A leucine on a strand, just past a short loop, marks the site on this target, a thioesterase superfamily protein from Actinomycetes. Two helices of a 72-residue minibinder meet over it. All structures and effects here come from computational prediction, and real binding may differ.

The target sequence is MSDPTSAPPDDARLHERIATSFERQGLMAHLGARLTHVSPGRVHLELTARPELSQQHGHVHGGAIATLADTAGGYAALTLLPDDREVLTTGFTIDFLAPAGRRLEAVASVLKHGRTLTVCRIDVLAHGDDSTRLIAAAQQTLISTTAPGSDAAQH

The binder starts as NLEEYYYNTFLPQLEEIVRVLLNFEGGFDGLSVEEIAEKIFDLLKDDFGPDEYNEELLEEIEENVEKILKEQ

Structure prediction before any mutation:
Amino acid sequence: MSDPTSAPPDDARLHERIATSFERQGLMAHLGARLTHVSPGRVHLELTARPELSQQHGHVHGGAIATLADTAGGYAALTLLPDDREVLTTGFTIDFLAPAGRRLEAVASVLKHGRTLTVCRIDVLAHGDDSTRLIAAAQQTLISTTAPGSDAAQH
Amino acid sequence: NLEEYYYNTFLPQLEEIVRVLLNFEGGFDGLSVEEIAEKIFDLLKDDFGPDEYNEELLEEIEENVEKILKEQ
């Protein structure tokens, strides 16, 4: 056992596993997304709006919001799986509830997990100086598979 | 709450779950529809409670396997 008796190294090892995978994602780098929290069954990603992410009226494009949510949910599911498993999304629904702000956070939590199936809830929050607003909510179903060598699954 | 997720979330997606497993899990080459359905059923054994993990689920999986393979 390499972890100390206080158990924080399990979260640190988990964070490193997720961060390593996250850093390989060209799309997350393109969006400027940041991994800000990892714990069992929970992942947060943050995104600061840029003009390159805008839709035709200057707000962050719904596609970027959806991509952020999808990625956060996939990693939340992965935190509960053995290192030799991949996740693939089979179902994803998102409701856009309010205009996006400049500082966005996707908060993904596992609602249910089994050997093969995982369901996540993802809330996308816009953070202002004095306020936080829920701007999108998503639910995601993911399947764990045993595929050799690929991290190309929807993370 | 487990029964609610089974009927409201997993069952409506059963066809897509079967499709993803057929396409990405592997190990189905040369198997009959029934053998494939049994392997997929086994992959799901720890995802449901005993009231949901039963012969009716296996039959629904088999119907979906047959449907999907006919598309190919």
């Amino acid at each position: 056992m390499s972890d100390p008796t206080s158990a924080p190294p399990d979260d640190a090892r988990l964070h490193e596993r997720i961060a390593t995978s996250f850093e390989r994602q060209g799309l997350m780098a393109h969006l400027g997304a940041r991994l800000t929290h990892v714990s069992p069954g929970r992942v947060h990603l943050e995104l600061t709006a840029r003009p390159e992410l805008s839709q035709q009226h200057g707000h962050v494009h719904g596609g970027a919001i959806a991509t952020l949510a999808d990625t956060a949910g996939g990693y939340a599911a992965l935190t509960l799986l053995p290192d030799d498993r991949e996740v693939l999304t089979t179902g994803f629904t998102i409701d856009f509830l309010a205009p996006a702000g400049r500082r966005l956070e996707a908060v993904a939590s596992v609602l249910k997990h089994g050997r093969t199936l995982t369901v996540c809830r993802i809330d996308v929050l816009a953070h202002g100086d004095d306020s936080t607003r829920l701007i999108a909510a998503a639910q995601q179903t993911l399947i764990s598979t045993t595929a050799p060598g690929s991290d190309a699954a929807q993370h | 709450n487990l029964e609610e997720y089974y009927y409201n979330t997993f069952l409506p997606q059963l066809e897509e779950i079967v499709r993803v497993l057929l396409n990405f899990e592997g190990g189905f080459d040369g198997l009959s529809v029934e053998e494939i359905a049994e392997k997929i059923f086994d992959l799901l054994k720890d995802d449901f409670g005993p009231d949901e993990y039963n012969e009716e689920l296996l039959e629904e999986i088999e119907e979906n396997v047959e449907k999907i393979l006919k598309e190919q």

Initially, the binder's first helix lies across the target's strands, touching L88, T90, K112, T141, I143 and that leucine, L117. Its second helix meets L117 and the target loop from G114 to T116. Each variant carries substitutions in the binder and is compared with the reference, the best design up to that point.

How does T9->L rate as a modification? Strongly beneficial to predicted binding. T9, in the first helix, only grazes the target's Q139 and T141, whereas leucine rests against the target's V119. A longer, nonpolar side chain plausibly suits that valine better. Nearby, the binder's Y6 gains the target's K112 and V119, and its F10 gains K112, while its Y5 leaves K112 and its F48 leaves L117. This variant becomes the reference.

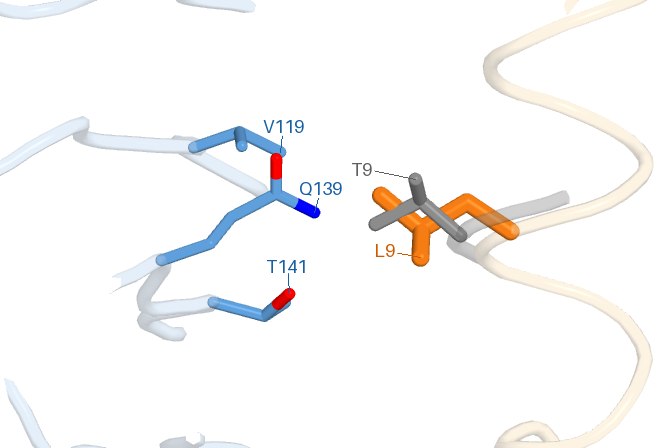
T9->L beside the target's V119, Q139 and T141, with the old side chain gray, the new one orange and target residues blue. In every panel, a dashed line is a polar contact in that particular model; some don't hold up in repeat predictions, and the text doesn't count them.

Can L21->I + L44->R be ordered without worrying about losing binding? No, predicted binding drops sharply. In the reference, L21 of the first helix leans on the target's I143, and L44 of the second covers the target's T116 and L117. The variant cannot be placed reliably, so its contacts are unknown. Arginine may put a charge where nonpolar packing is needed, or isoleucine's early branch may fit poorly, but the two cannot be separated. Neither is kept.

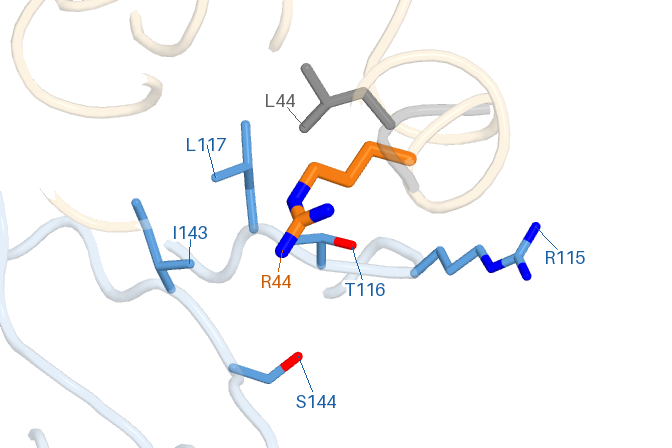
L44->R, with the variant laid onto the earlier design's pose, near the target's R115, T116, L117, I143 and S144.

Is Y6->Q tolerated without loss of affinity? No, the model expects a loss. The Y6 ring, early in the first helix, lies against the target's K112 and V119. Glutamine merely brushes K112, and farther along the helix V20 loses the target's L88. A broad ring probably covers the valine and the lysine's carbon chain better than a slim polar side chain does. Y6 stays.

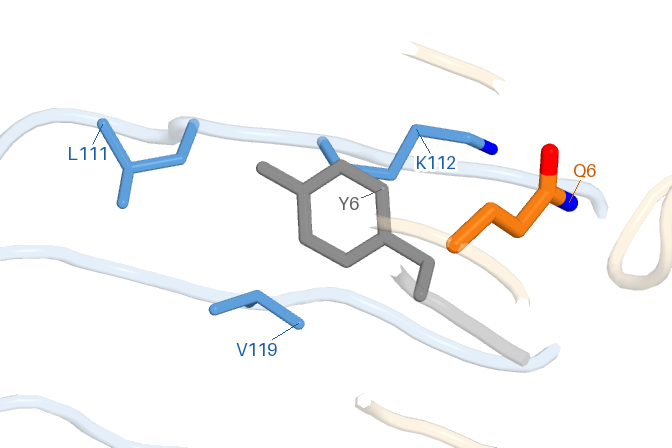
Y6->Q near the target's L111, K112 and V119.

Is F24->N likely to harm binding? No, it is predicted to help. At the end of the first helix, F24 touches the target's L88 and T145, and asparagine retains only T145. The gains appear elsewhere: the binder's Q13 forms hydrogen bonds to the target's T90 and the backbone of G91, and the binder's E16 settles against T90. Removing the bulky ring may let the helix sit better along that strand. N24 joins L9 in the reference.

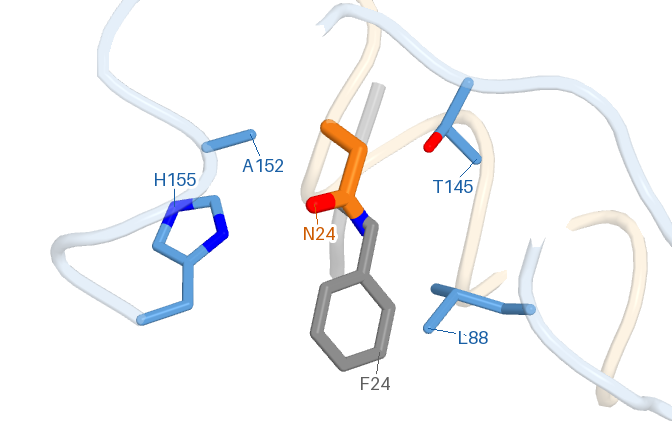
F24->N with the target's L88, T145, A152 and H155.

Does F10->V + E16->D improve binding, or is it a liability? It is a serious predicted liability. In the reference's first helix, F10 spans the target's K112, L117, V119 and T141, while E16 touches the target's T90. With both shortened, the model finds no dependable binding arrangement. Valine is probably too small to fill the ring's place, and aspartate may fall short of T90, though either could be responsible. Both are discarded.

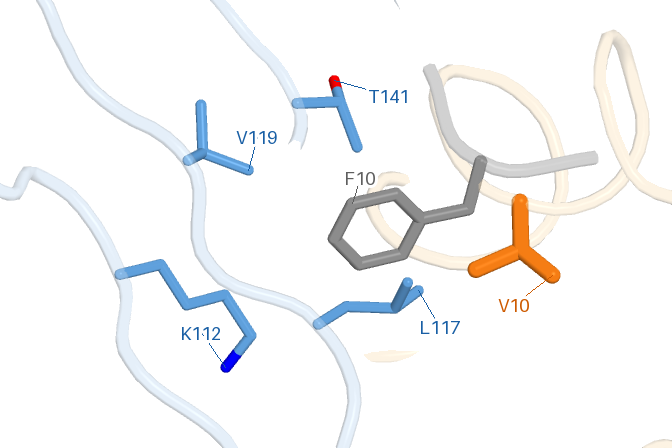
F10->V among the target's K112, L117, V119 and T141.

What does F10->Y + Y53->K mean for target engagement? Probably stronger engagement. Y10 keeps the ring against the target's L117, V119 and T141 but gives up K112, which now hydrogen-bonds to the backbone of the binder's D47. The binder also loses the contact of L21 with the target's T116 and the salt bridge from D42 to the target's R115. Position 53, in the third helix, has no lasting target contact as either residue. Tyrosine's location makes it the more tempting explanation, but these mixed changes do not establish which substitution helps. Both enter the reference.

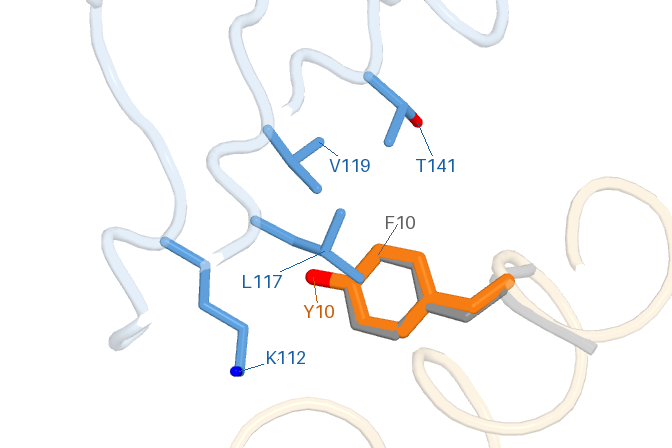
F10->Y with the target's K112, L117, V119 and T141.

How does V20->I + N54->D rate as a modification? Neutral, most likely. Isoleucine at position 20 in the first helix meets the target's L88 and I143 just as valine does, while the binder's E16 loses the target's T90. Position 54, in the third helix, makes no consistent target contact with or without the added charge. The reference stands.

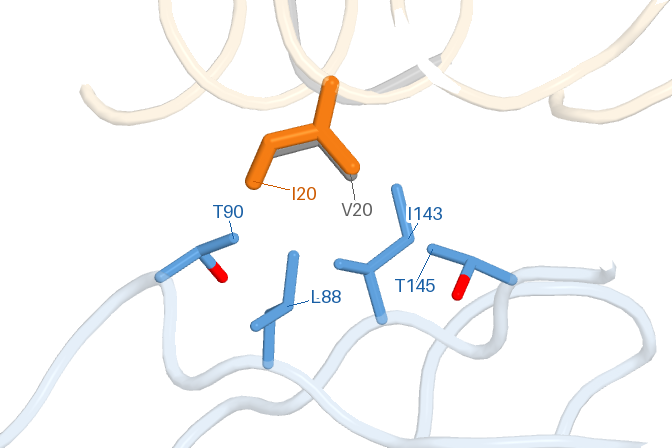
V20->I near the target's L88, T90, I143 and T145.

Can V20->I alone be ordered without worrying about losing binding? Yes, predicted binding holds steady. The target's L88 and I143 remain its partners, and packing against the target's T90 passes from the binder's E16 to its Q13. This nonpolar patch seems to accept either branched side chain without rewarding the extra carbon. V20 stays.

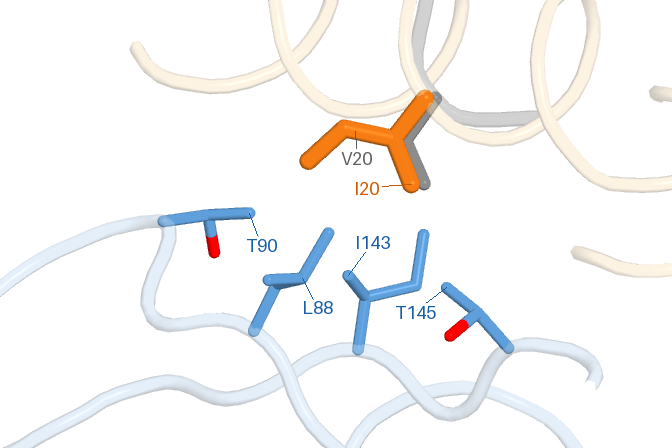
V20->I on its own, with the target's L88, T90, I143 and T145.

Is L43->M + E60->K tolerated without loss of affinity? Yes, with expected affinity about unchanged. Position 43, in the second helix, hydrogen-bonds to the target's T116 through its own backbone, which methionine does as readily as leucine. The charge reversal at 60 lies in the third helix, without sustained target contact before or after. Neither is carried forward.

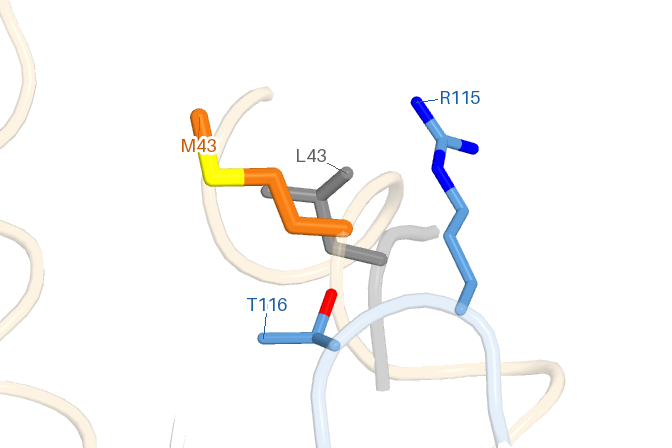
L43->M beside the target's R115 and T116.

Is V20->I + L43->M likely to harm binding? No, it is predicted to be neutral. I20 keeps the target's L88 and I143, M43 keeps its backbone bond to the target's T116, and the binder's Q13 again replaces E16 in packing against the target's T90. These conservative changes reach no new partners themselves, and the reference is retained.

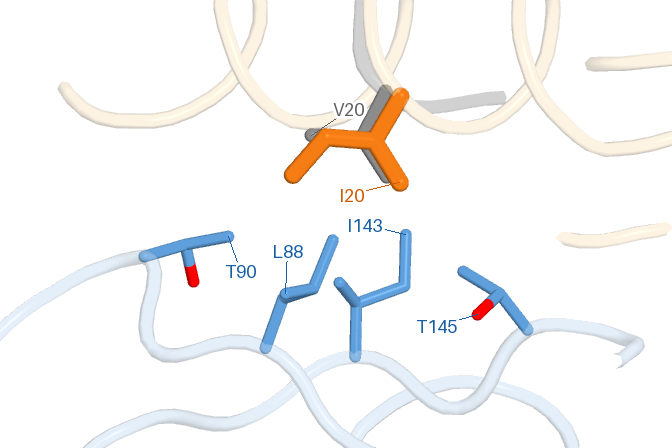
V20->I in the variant that also carries L43->M, near the target's L88, T90, I143 and T145.

Does E16->I improve binding, or is it a liability? It is a major liability in the prediction. Glutamate and isoleucine both touch the target's T90, so the contacts do not explain the drop. This first-helix position may need a polar, flexible side chain, or removing the charge may unsettle the binder itself. E16 stays.

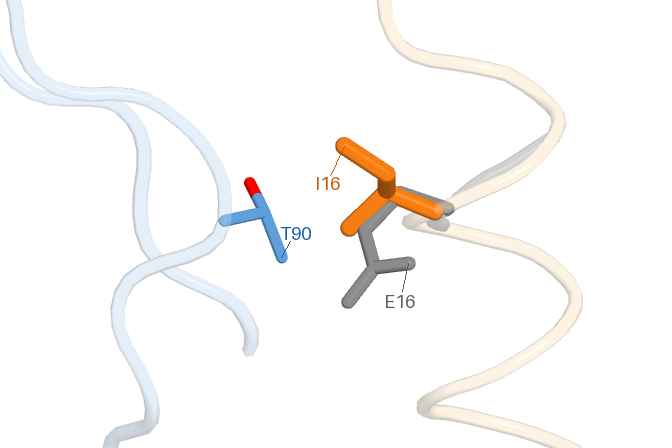
E16->I next to the target's T90.

What does D42->E mean for target engagement? Probably no real change. Both residues hydrogen-bond to the target's R115 through the backbone of the second helix. Lengthening the side chain preserves that bond and the negative charge, which plausibly explains why it matters so little. The reference keeps D42.

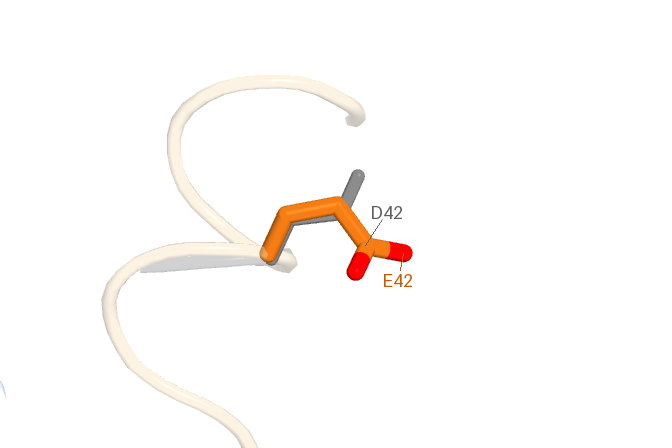
D42->E, with no target residue close enough to be drawn.

How does L9->Y rate as a modification? Very harmful to predicted binding. Leucine sits against the target's V119, but tyrosine lies against the target's Q139 instead. The binder's Y5 loses its hydrogen bond to Q139, and its Y6 loses K112 and V119. New contacts from Y5 to the target's K112 and from V20 to the target's T90 do not appear to compensate. Taken with threonine, this suggests that position 9 needs enough nonpolar reach to meet V119 without a ring that displaces its neighbors. L9 stays.

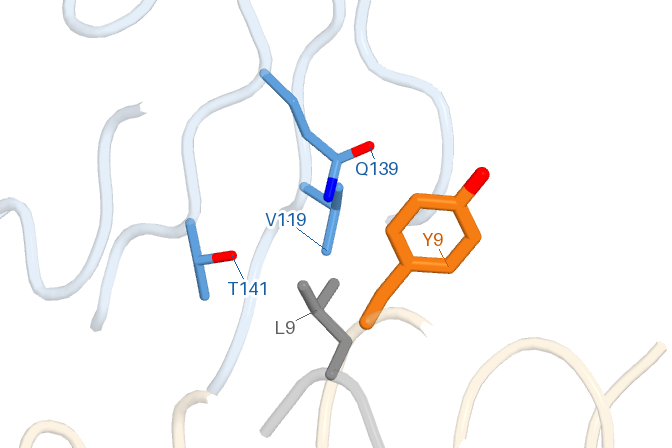
L9->Y near the target's V119, Q139 and T141.

Can Y6->N + L21->R be ordered without worrying about losing binding? No, a steep drop is expected. The reference uses Y6 against the target's K112 and V119, and L21 against the target's I143, while the variant has no trustworthy placement. Losing the ring was already unfavorable with glutamine, and arginine brings charge to a nonpolar contact. Both may contribute, in unknown shares, and neither is kept.

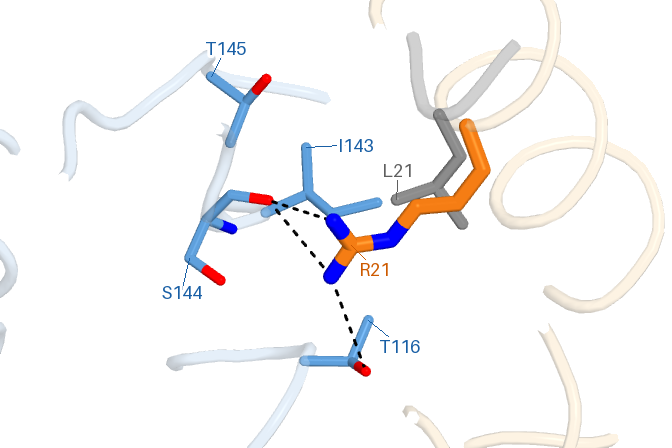
L21->R near the target's T116, I143, S144 and T145.

Is E16->I + N54->D tolerated without loss of affinity? No, much of the predicted affinity is lost. I16 still touches the target's T90, D54 has no stable target partner, and the binder's V20 loses the target's L88. Because E16->I causes a large drop alone, it is the likely cause here, with no evident rescue from D54. The reference is unchanged.

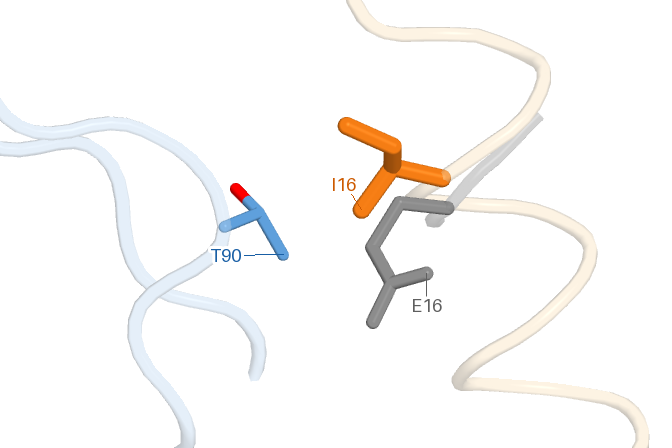
E16->I in the variant that also carries N54->D, beside the target's T90.

Is D47->E likely to harm binding? Yes, the predicted harm is large. D47, in the second helix, nestles against the target's G114, T116 and L117 and hydrogen-bonds to the target backbone at R115, T116 and L117. Glutamate retains all of this, and trades the bond between its own backbone and the target's K112 for a salt bridge to that lysine. The contacts alone do not account for the loss, but the extra carbon may strain a close fit in the loop. D47 stays.

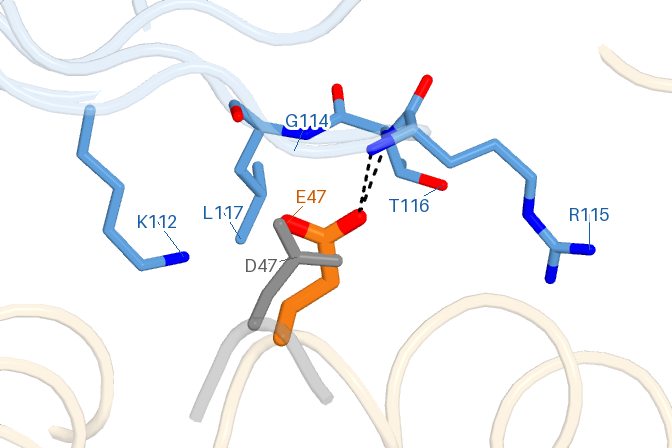
D47->E with the target's K112, G114, R115, T116 and L117.

The best design overall carries T9->L + F10->Y + F24->N + Y53->K. It is predicted to bind far better than the start, with a confidently modelled interface.

Its sequence is NLEEYYYNLYLPQLEEIVRVLLNNEGGFDGLSVEEIAEKIFDLLKDDFGPDEKNEELLEEIEENVEKILKEQ

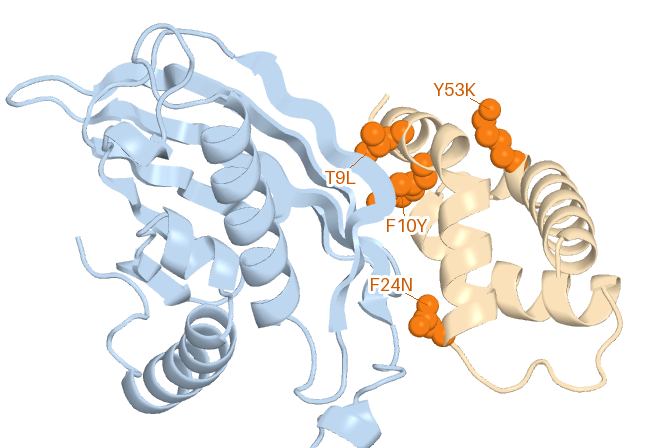
The final complex, with the target pale blue, the binder pale orange and side chains that differ from the start as orange spheres.

For this target, the predictions favor a first helix that covers the nonpolar strand residues: tyrosine at binder position 6 against K112 and V119, leucine at 9 against V119, and an aromatic ring at 10 over L117, V119 and T141. Valine or isoleucine serves at 20 against the target's L88 and I143. Along the same helix, they favor glutamate at 16 and asparagine over phenylalanine at 24, with Q13 hydrogen-bonding to the target's T90, G91 and T141. In the second helix, aspartate at 47 is preferred for gripping the target's loop backbone, while 42 and 43 bond through their own backbones and accept conservative changes.

The predictions argue against glutamine at binder position 6, threonine or tyrosine at 9, isoleucine at 16 and glutamate at 47. Keeping leucine at 21 and 44 and avoiding valine at 10 also look prudent, although that evidence comes only from paired substitutions.